# Fitting an antibody to a helical face of a P-II protein

A surface that mixes nonpolar side chains with acids, amides and amines poses a double problem: a binder must cover the greasy parts without stranding the polar ones. The P-II family nitrogen regulator of Kiloniella laminariae presents such a surface, here to an antibody Fv. All structures and binding effects below are computed estimates that experiments would have to confirm.

Target sequence: MSDKKQPKLVVIITESVIETTLLTDLEVLGVKGFTISDVRGRGHRGTRAGEWGIDGNIRIEIVCGESLSDQILAFLEQKYYDNYAMITYCSDVSVIRPEKFLG

Starting Fv: VH: QVQLVQSGAEVKKPGASVKVSCKASGYTFTDYIMNWVRQAPGQGLEWIGWIFPKFGTTKYNEKFKGRVTMTRDTSISTAYMELSRLRSDDTAVYYCATDGYKRRKRISYWGQGTLVTVSS VL: DIQMTQSPSSLSASVGDRVTITCKASQNVLPFLAWFQQKPGKAPKALIYSVSKLYSGVPSRFSGSGSGTDFTLTISSLQPEDFATYYCQQSLSYPSTFGQGTKLEIK

Predicted starting complex, target first:
Amino acid sequence: MSDKKQPKLVVIITESVIETTLLTDLEVLGVKGFTISDVRGRGHRGTRAGEWGIDGNIRIEIVCGESLSDQILAFLEQKYYDNYAMITYCSDVSVIRPEKFLG
Amino acid sequence: QVQLVQSGAEVKKPGASVKVSCKASGYTFTDYIMNWVRQAPGQGLEWIGWIFPKFGTTKYNEKFKGRVTMTRDTSISTAYMELSRLRSDDTAVYYCATDGYKRRKRISYWGQGTLVTVSS
Amino acid sequence: DIQMTQSPSSLSASVGDRVTITCKASQNVLPFLAWFQQKPGKAPKALIYSVSKLYSGVPSRFSGSGSGTDFTLTISSLQPEDFATYYCQQSLSYPSTFGQGTKLEIK
Repeated sequence: MSDKKQPKLVVIITESVIETTLLTDLEVLGVKGFTISDVRGRGHRGTRAGEWGIDGNIRIEIVCGESLSDQILAFLEQKYYDNYAMITYCSDVSVIRPEKFLG
Repeated sequence: QVQLVQSGAEVKKPGASVKVSCKASGYTFTDYIMNWVRQAPGQGLEWIGWIFPKFGTTKYNEKFKGRVTMTRDTSISTAYMELSRLRSDDTAVYYCATDGYKRRKRISYWGQGTLVTVSS
Repeated sequence: DIQMTQSPSSLSASVGDRVTITCKASQNVLPFLAWFQQKPGKAPKALIYSVSKLYSGVPSRFSGSGSGTDFTLTISSLQPEDFATYYCQQSLSYPSTFGQGTKLEIK
């Protein structure tokens, strides 16, 4: 498994209040498609992020290539992670017709 | 220690281009967004845009779109800002600046500034 | 564009005074509000990010506060080295924008 064409799933769970701003930044990075859902939950991380649950929370799912997934994670850490409640993770996925998700 | 060292002052005529360099040391250049900001003589600060050096991704202030290009060379930890079709009101000190975390320490460093003078 | 309006435009104060400088945004910018200090002939120096968090090495006499659109930078006991111009900056919305500056003179 040395193939660099491994599809990734990037998941972002964060405050609903930043949806519009966050989506603008994701488009700047080259994200073309995503799924958003409303979610509830409880975090136990430190208070470096914002406050969970004030105006609701969203889950954003992005299927993309490894380079774009790396860029998303690095950008979120730099701009958002200190200022808002946010959990971000990335996993390997198998998708049907993977070429449409790999840049 | 973190250091941003910019290229020297430039004198240009209207219609020319200028390319300012910013060499970074003391931190991982590719991990942090580099901003460009200018300050006209006796005036406040104006954001020009940023580049994410690892990926080459840029965002420009729409005021400068079409005239500004930001690039970098990661092999020498250097960012560049090029402004074309210069006008007299582009006379300013141009700064590079970075703002991010390095090993849980917040860093914010500014270059020393590069004076660009545009005159006939 | 989000407009950032500082007041006062300038002020004079004595060593030891408590000084406040205000910054008003044309819309909510929380928490992407920063403060900078600039001395004549020098690059700006970052003081505060995220409204109230100090950069490393910034003296504890500096503090920031605010809510919604109204923000303050406070110097609790003014020192001679605090002579400078101070700028606020929002980074929530593109383009990032600065206040026009507040010049602080020490009597």

Numbering is sequential along each chain. Binder residues are marked VH or VL, and unmarked residues belong to the target. The site spans two helical stretches, around Val28 and Phe75, and a loop carrying Asp82, Asn83 and Tyr84.

## 1. VH W50I

The model suggests that VH W50I leaves affinity far lower than in the starting design. VH Trp50, in CDR-H2, lies against Val28 and Phe75. With isoleucine, no reliable pose emerges, perhaps because a short branched chain cannot span both residues as the indole does.

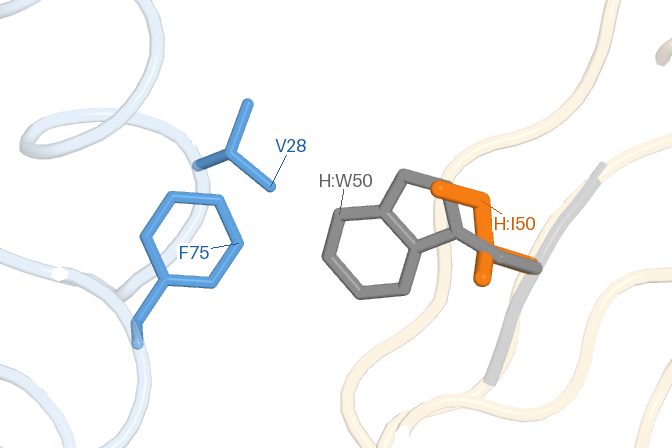
VH W50I is overlaid on the earlier pose near Val28 and Phe75, with the old side chain gray, the new one orange and target residues blue. Dashes in these pictures mark polar contacts in a single prediction; the description keeps to bonds found in a majority of the models.

## 2. VH F55H

VH F55H is expected to weaken binding greatly. VH Phe55, also in CDR-H2, rests along Asp70, Gln71 and Ala74, and the histidine variant cannot be placed with confidence. A smaller, more polar ring may cover this helix poorly.

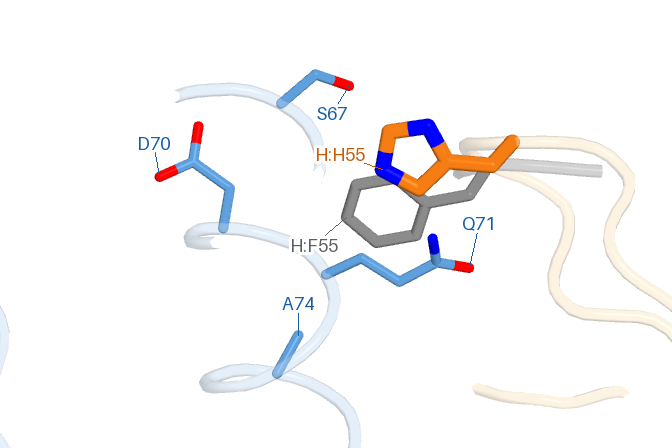
VH F55H is overlaid on the earlier pose beside Ser67, Asp70, Gln71 and Ala74.

## 3. VL Y94D

Against the target, the VL Y94D variant is predicted to perform far worse than the starting design. VL Tyr94, in CDR-L3, hydrogen-bonds to Asp25. The variant has no dependable pose, but aspartate would plausibly remove both ring and donor while bringing one acid toward another.

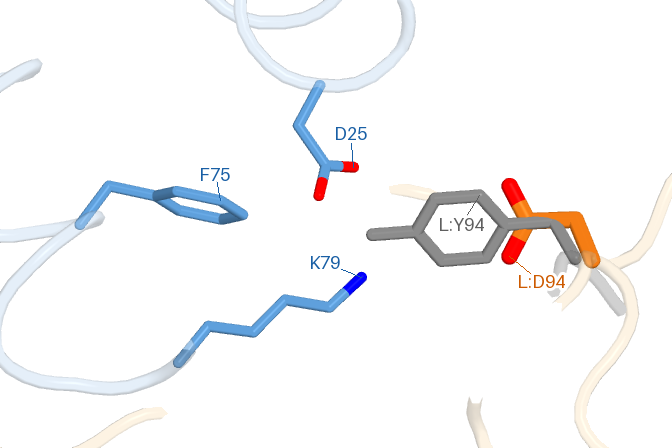
VL Y94D is overlaid on the earlier pose near Asp25, Phe75 and Lys79.

## 4. VH F55Q/K59V

In a word, the prediction for VH F55Q/K59V is worse, and by a wide margin. The swaps remove the ring lying on Asp70, Gln71 and Ala74 and shorten the chain that reaches Val28. No credible complex forms in the model, and either loss of packing could be responsible.

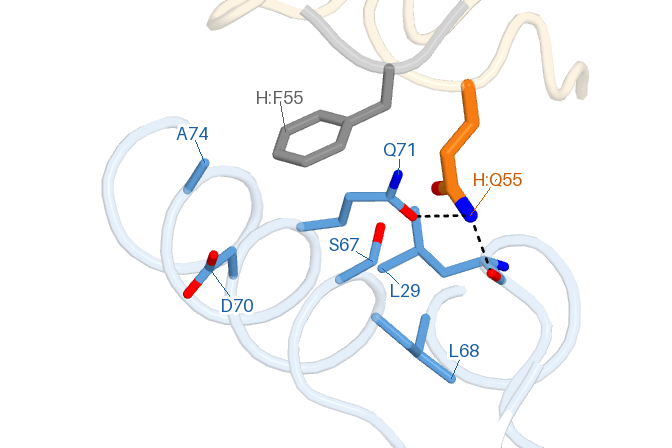
VH F55Q is shown with Leu29, Ser67, Leu68, Asp70, Gln71 and Ala74.

## 5. VH F52Y

In the VH F52Y variant, the modelled interaction is greatly weakened. VH Phe52, in CDR-H2, sits against Ala74 and Phe75. One added hydroxyl leaves the pose uncertain, which suggests that this nonpolar spot offers it neither room nor a partner.

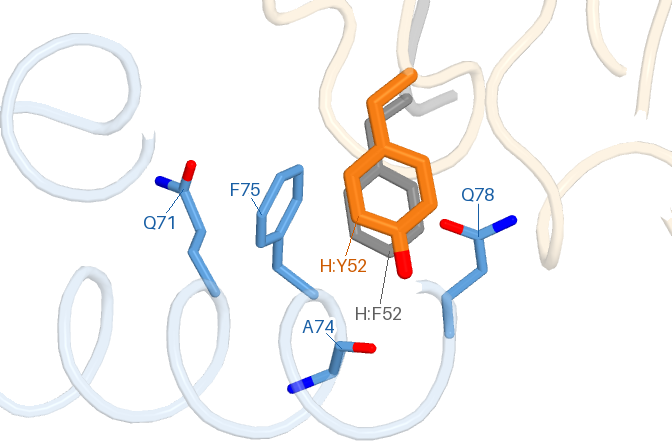
VH F52Y is shown with Gln71, Ala74, Phe75 and Gln78.

## 6. VL S96Y

After VL S96Y, the binder is predicted to bind more tightly. VL Ser96, in CDR-L3, makes no lasting contact, whereas tyrosine hydrogen-bonds to Lys79. The longer side chain apparently carries a hydroxyl across a gap that serine cannot bridge. This variant becomes the best design so far.

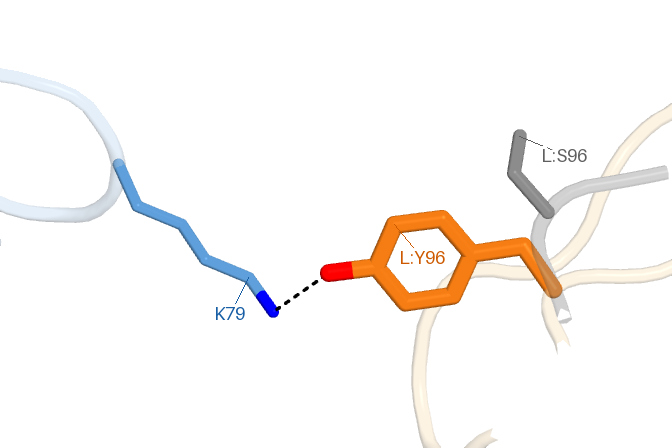
VL S96Y is shown with Lys79.

## 7. VL F32Y

The model suggests that VL F32Y leaves affinity about where it was. VL Phe32, in CDR-L1, nestles against Thr21, Tyr80 and Tyr84. Tyrosine instead touches Lys79, Asn83 and Tyr84, and hydrogen-bonds to Asn83 and the Lys79 backbone. The new bonds may merely repay the packing given up, and phenylalanine stays.

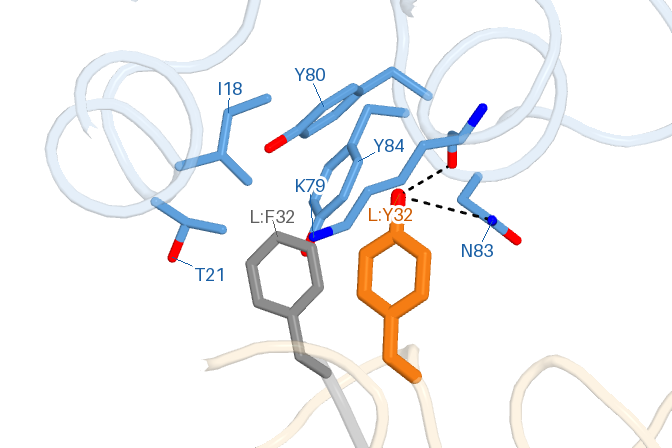
VL F32Y is shown with Ile18, Thr21, Lys79, Tyr80, Asn83 and Tyr84.

## 8. VH W50I/VL Y94M

VH W50I/VL Y94M is expected to weaken binding sharply, and no trustworthy pose results. The indole on Val28 and Phe75 goes, as does the phenol that touches Thr24 and bonds to Asp25. Since VH W50I is already very damaging alone, little can be learned about methionine.

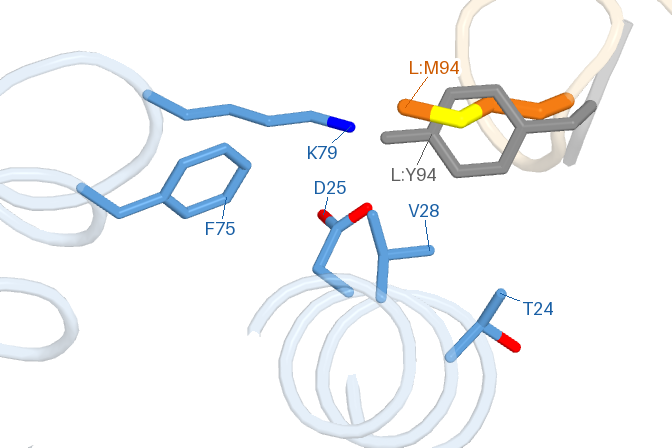
VL Y94M is overlaid on the earlier pose near Thr24, Asp25, Val28, Phe75 and Lys79.

## 9. VH F52L/VL L92A

Against the target, the VH F52L/VL L92A variant is predicted to outperform the best design so far. VH Leu52 only grazes Gln71, Phe75 and Gln78, where phenylalanine pressed on Ala74 and Phe75. In CDR-L3, the faint touch of VL Leu92 on Thr21 gives way to a hydrogen bond from the VL Ala92 backbone.

Elsewhere, the VH Thr30 backbone bonds to Gln78, VL Pro31 meets Val17, and VL Tyr94 reaches Val28. Less bulk may let the chains settle closer, though neither swap can be credited alone. Both are carried forward.

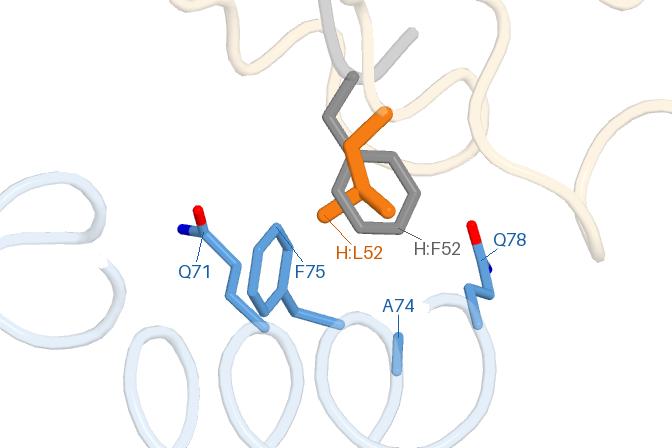
VH F52L is shown with Gln71, Ala74, Phe75 and Gln78.

## 10. VH Y101D

Summed up in a word, the forecast for VH Y101D is worse. VH Tyr101, in CDR-H3, leans on Asp82, and the swap puts a second carboxylate close to that acid. Repulsion and the missing ring probably outweigh a contact gained between VH Phe55 and Ala74.

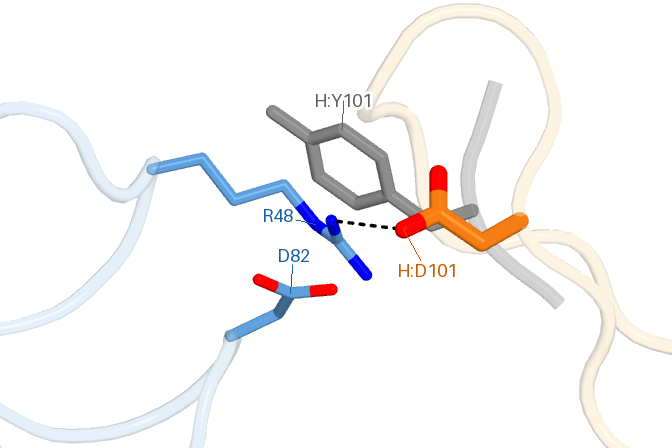
VH Y101D is shown with Arg48 and Asp82.

## 11. VH D31L/R106N

In the VH D31L/R106N variant, the computed interaction is weakened. VH residue 31, in CDR-H1, keeps its bond to Gln78, which uses the backbone. In CDR-H3, however, VH Arg106 lies against Asn83, and asparagine finds no stable contact. The pose shifts, separating VH Thr30 from Gln78 and VL Tyr94 from Val28. Losing arginine's reach may matter, but the two effects cannot be separated.

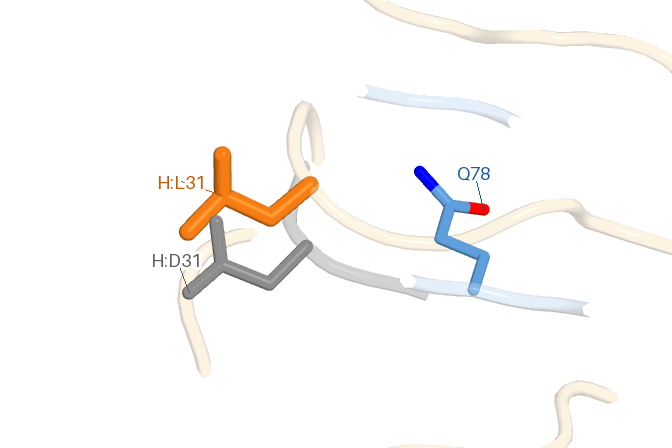
VH D31L is shown with Gln78.

## 12. VL L30A

After VL L30A, the binder is predicted to bind much as before. Leucine and alanine alike just brush Val17, so this CDR-L1 side chain seems to contribute little. The swap is not kept.

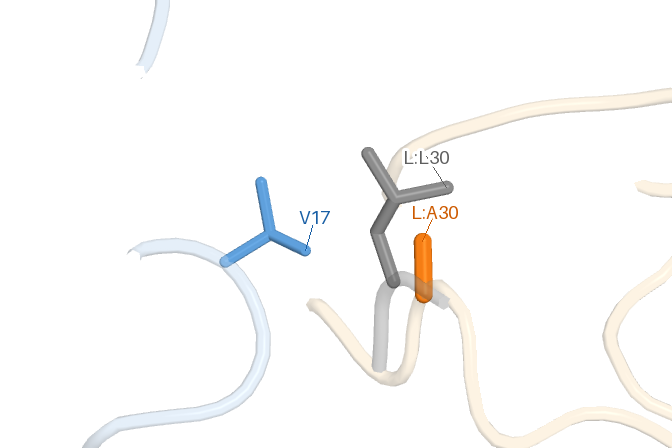
VL L30A is shown with Val17.

## 13. VH W50V/L52Y

The model suggests that VH W50V/L52Y leaves affinity far lower, with no convincing pose. Valine replaces the indole over Val28 and Phe75, while tyrosine replaces a leucine lightly touching Gln71, Phe75 and Gln78. Each swap echoes an earlier unfavorable one, so either might suffice.

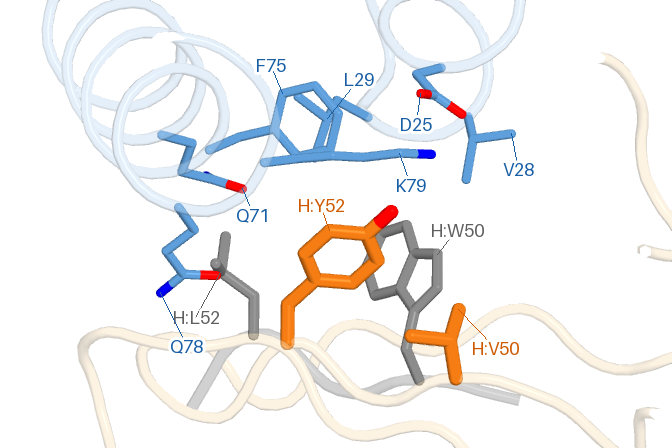
VH W50V/L52Y is shown with Asp25, Val28, Leu29, Gln71, Phe75, Gln78 and Lys79.

## 14. VL P31K

VL P31K is expected to improve binding. VL Pro31, in CDR-L1, contacts Val17, Ile18 and Tyr84. Lysine keeps the Tyr84 packing, hydrogen-bonds to the Asn83 backbone, and bonds to Tyr84 through its own backbone. Proline has no hydrogen-bond donor, so lysine plausibly suits this polar loop better.

VH Tyr101 also gains Glu77 packing and a main-chain bond with Gln78, and VH Phe55 meets Ala74. The VH Thr30 bond to Gln78 lapses, as do contacts of VL Phe32 with Ile18 and VL Tyr49 with Asn83. This is now the best design so far.

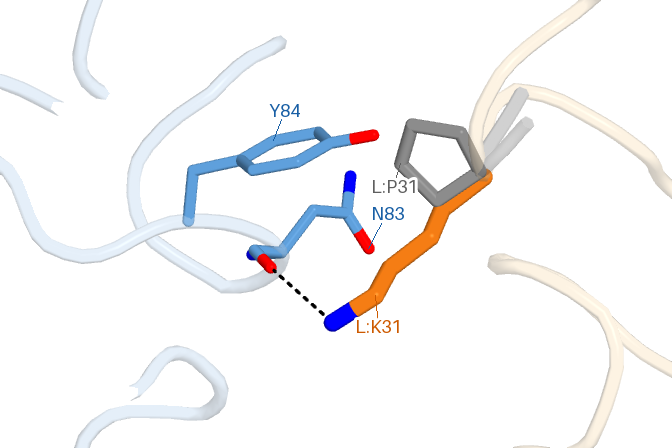
VL P31K is shown with Asn83 and Tyr84, the old binder overlaid on the new pose.

## 15. VH L52F/D99R

Against the target, the VH L52F/D99R variant is predicted to fall short of the best design so far. VH Leu52 now rests on Phe75, and phenylalanine extends that contact to Gln71, Ala74 and Gln78. In CDR-H3, VH Asp99 scarcely reaches Gln78, while arginine forms a salt bridge with Asp82. These apparent gains do not explain the decline, although VH Tyr101 does lose its packing on Gln78.

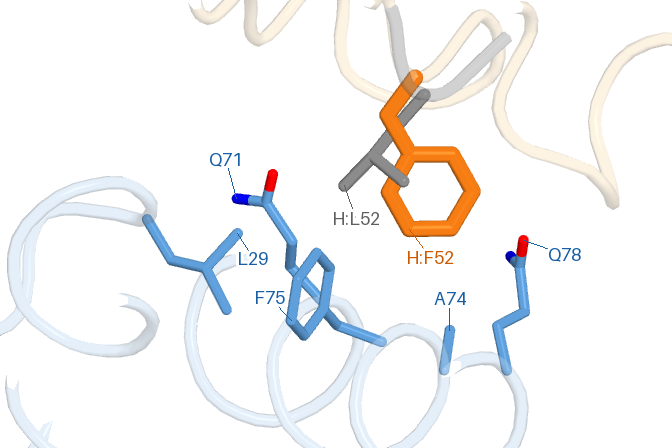
VH L52F is shown with Leu29, Gln71, Ala74, Phe75 and Gln78.

## 16. VH F55Y

The one-word prediction for VH F55Y is neutral. Tyrosine still lies on Asp70 and Gln71, trading the Ala74 contact for a hydrogen bond to the Asp70 backbone. Given the histidine result, a six-membered aromatic ring seems to be what counts here. Phenylalanine is retained.

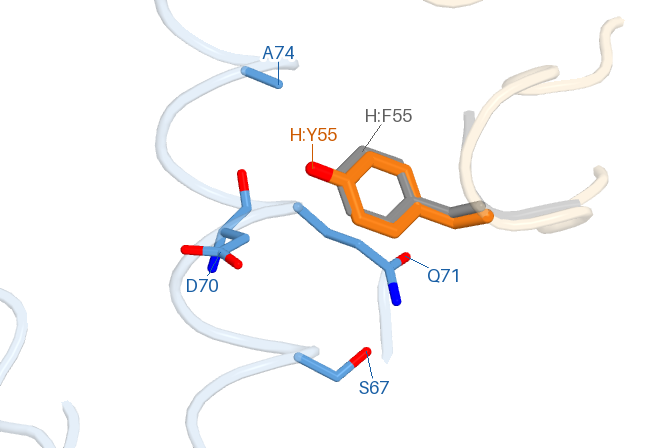
VH F55Y is shown with Ser67, Asp70, Gln71 and Ala74.

## 17. VH D99R

In the VH D99R variant, the modelled interaction is weakened. Arginine again replaces a marginal Gln78 contact with a salt bridge to Asp82. VH Tyr101 now bonds to Asp82, and VH Arg106 touches Asp82 and bonds to the Gln78 backbone. However, VH Tyr101 loses its packing on Glu77 and Gln78 and its main-chain bond with Gln78.

The salt bridge seems to cost more in CDR-H3 fit than it returns. This swap could also account for the decline in variant 15, leaving the effect of VH L52F unresolved.

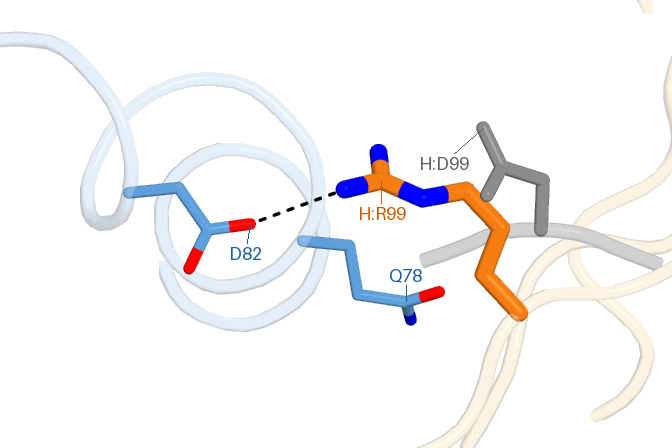
VH D99R is shown with Gln78 and Asp82.

## 18. VL Y94E

After VL Y94E, the binder is predicted to bind far more loosely. VL Tyr94 covers Thr24 and Val28 and bonds to Asp25, whereas glutamate sets a negative charge beside that acid. Contacts rearrange in both chains: new ones form with Gln78, Lys79 and Asp82, but VH Leu52 leaves Phe75, and VH Tyr101 loses Glu77 and its main-chain bond with Gln78. As with aspartate, repulsion and loss of the ring are the likely causes.

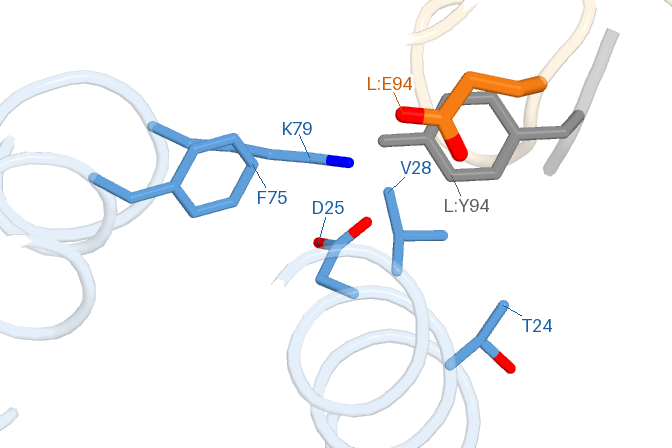
VL Y94E is shown with Thr24, Asp25, Val28, Phe75 and Lys79.

## What the target asks of a binder

The best design overall is variant 14, which combines VH F52L with VL P31K/L92A/S96Y. Its modelled interface is confident, and its predicted binding is far better than the starting design's.

Final Fv: VH: QVQLVQSGAEVKKPGASVKVSCKASGYTFTDYIMNWVRQAPGQGLEWIGWILPKFGTTKYNEKFKGRVTMTRDTSISTAYMELSRLRSDDTAVYYCATDGYKRRKRISYWGQGTLVTVSS VL: DIQMTQSPSSLSASVGDRVTITCKASQNVLKFLAWFQQKPGKAPKALIYSVSKLYSGVPSRFSGSGSGTDFTLTISSLQPEDFATYYCQQSASYPYTFGQGTKLEIK

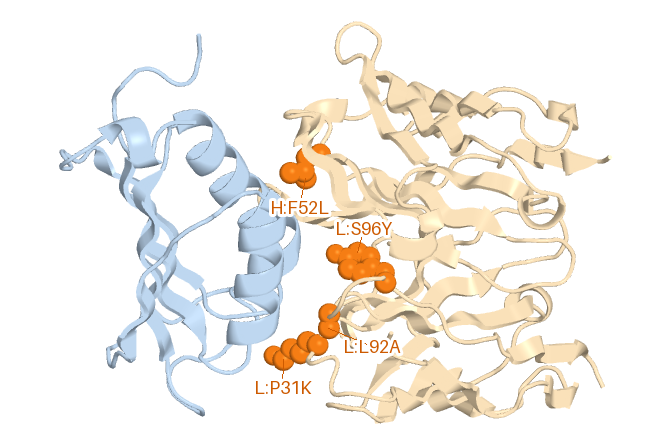
The final complex is shown with the target pale blue, the binder pale orange and the side chains that differ from the start as orange spheres.

Over the helices, the predictions favor nonpolar coverage: tryptophan at VH 50 across Val28 and Phe75, leucine or possibly phenylalanine at VH 52, and phenylalanine or tyrosine at VH 55. Leucine at VH 52 is supported only together with alanine at VL 92.

At polar groups, they favor side chains that reach a hydrogen-bond partner: tyrosine at VL 94 for Asp25, tyrosine at VL 96 for Lys79, and lysine at VL 31 for the Asn83 backbone. VH Tyr101 is best left lying along Glu77, Gln78 and Asp82, with VH Arg106 pairing with Asp82. VL 32 accepts phenylalanine or tyrosine, and VL 30 tolerates alanine.

The predictions disfavor acids facing Asp25 or Asp82, small branched residues at VH 50, tyrosine at VH 52 and histidine at VH 55. They also disfavor arginine at VH 99, whose added salt bridge comes at the expense of contacts already in place.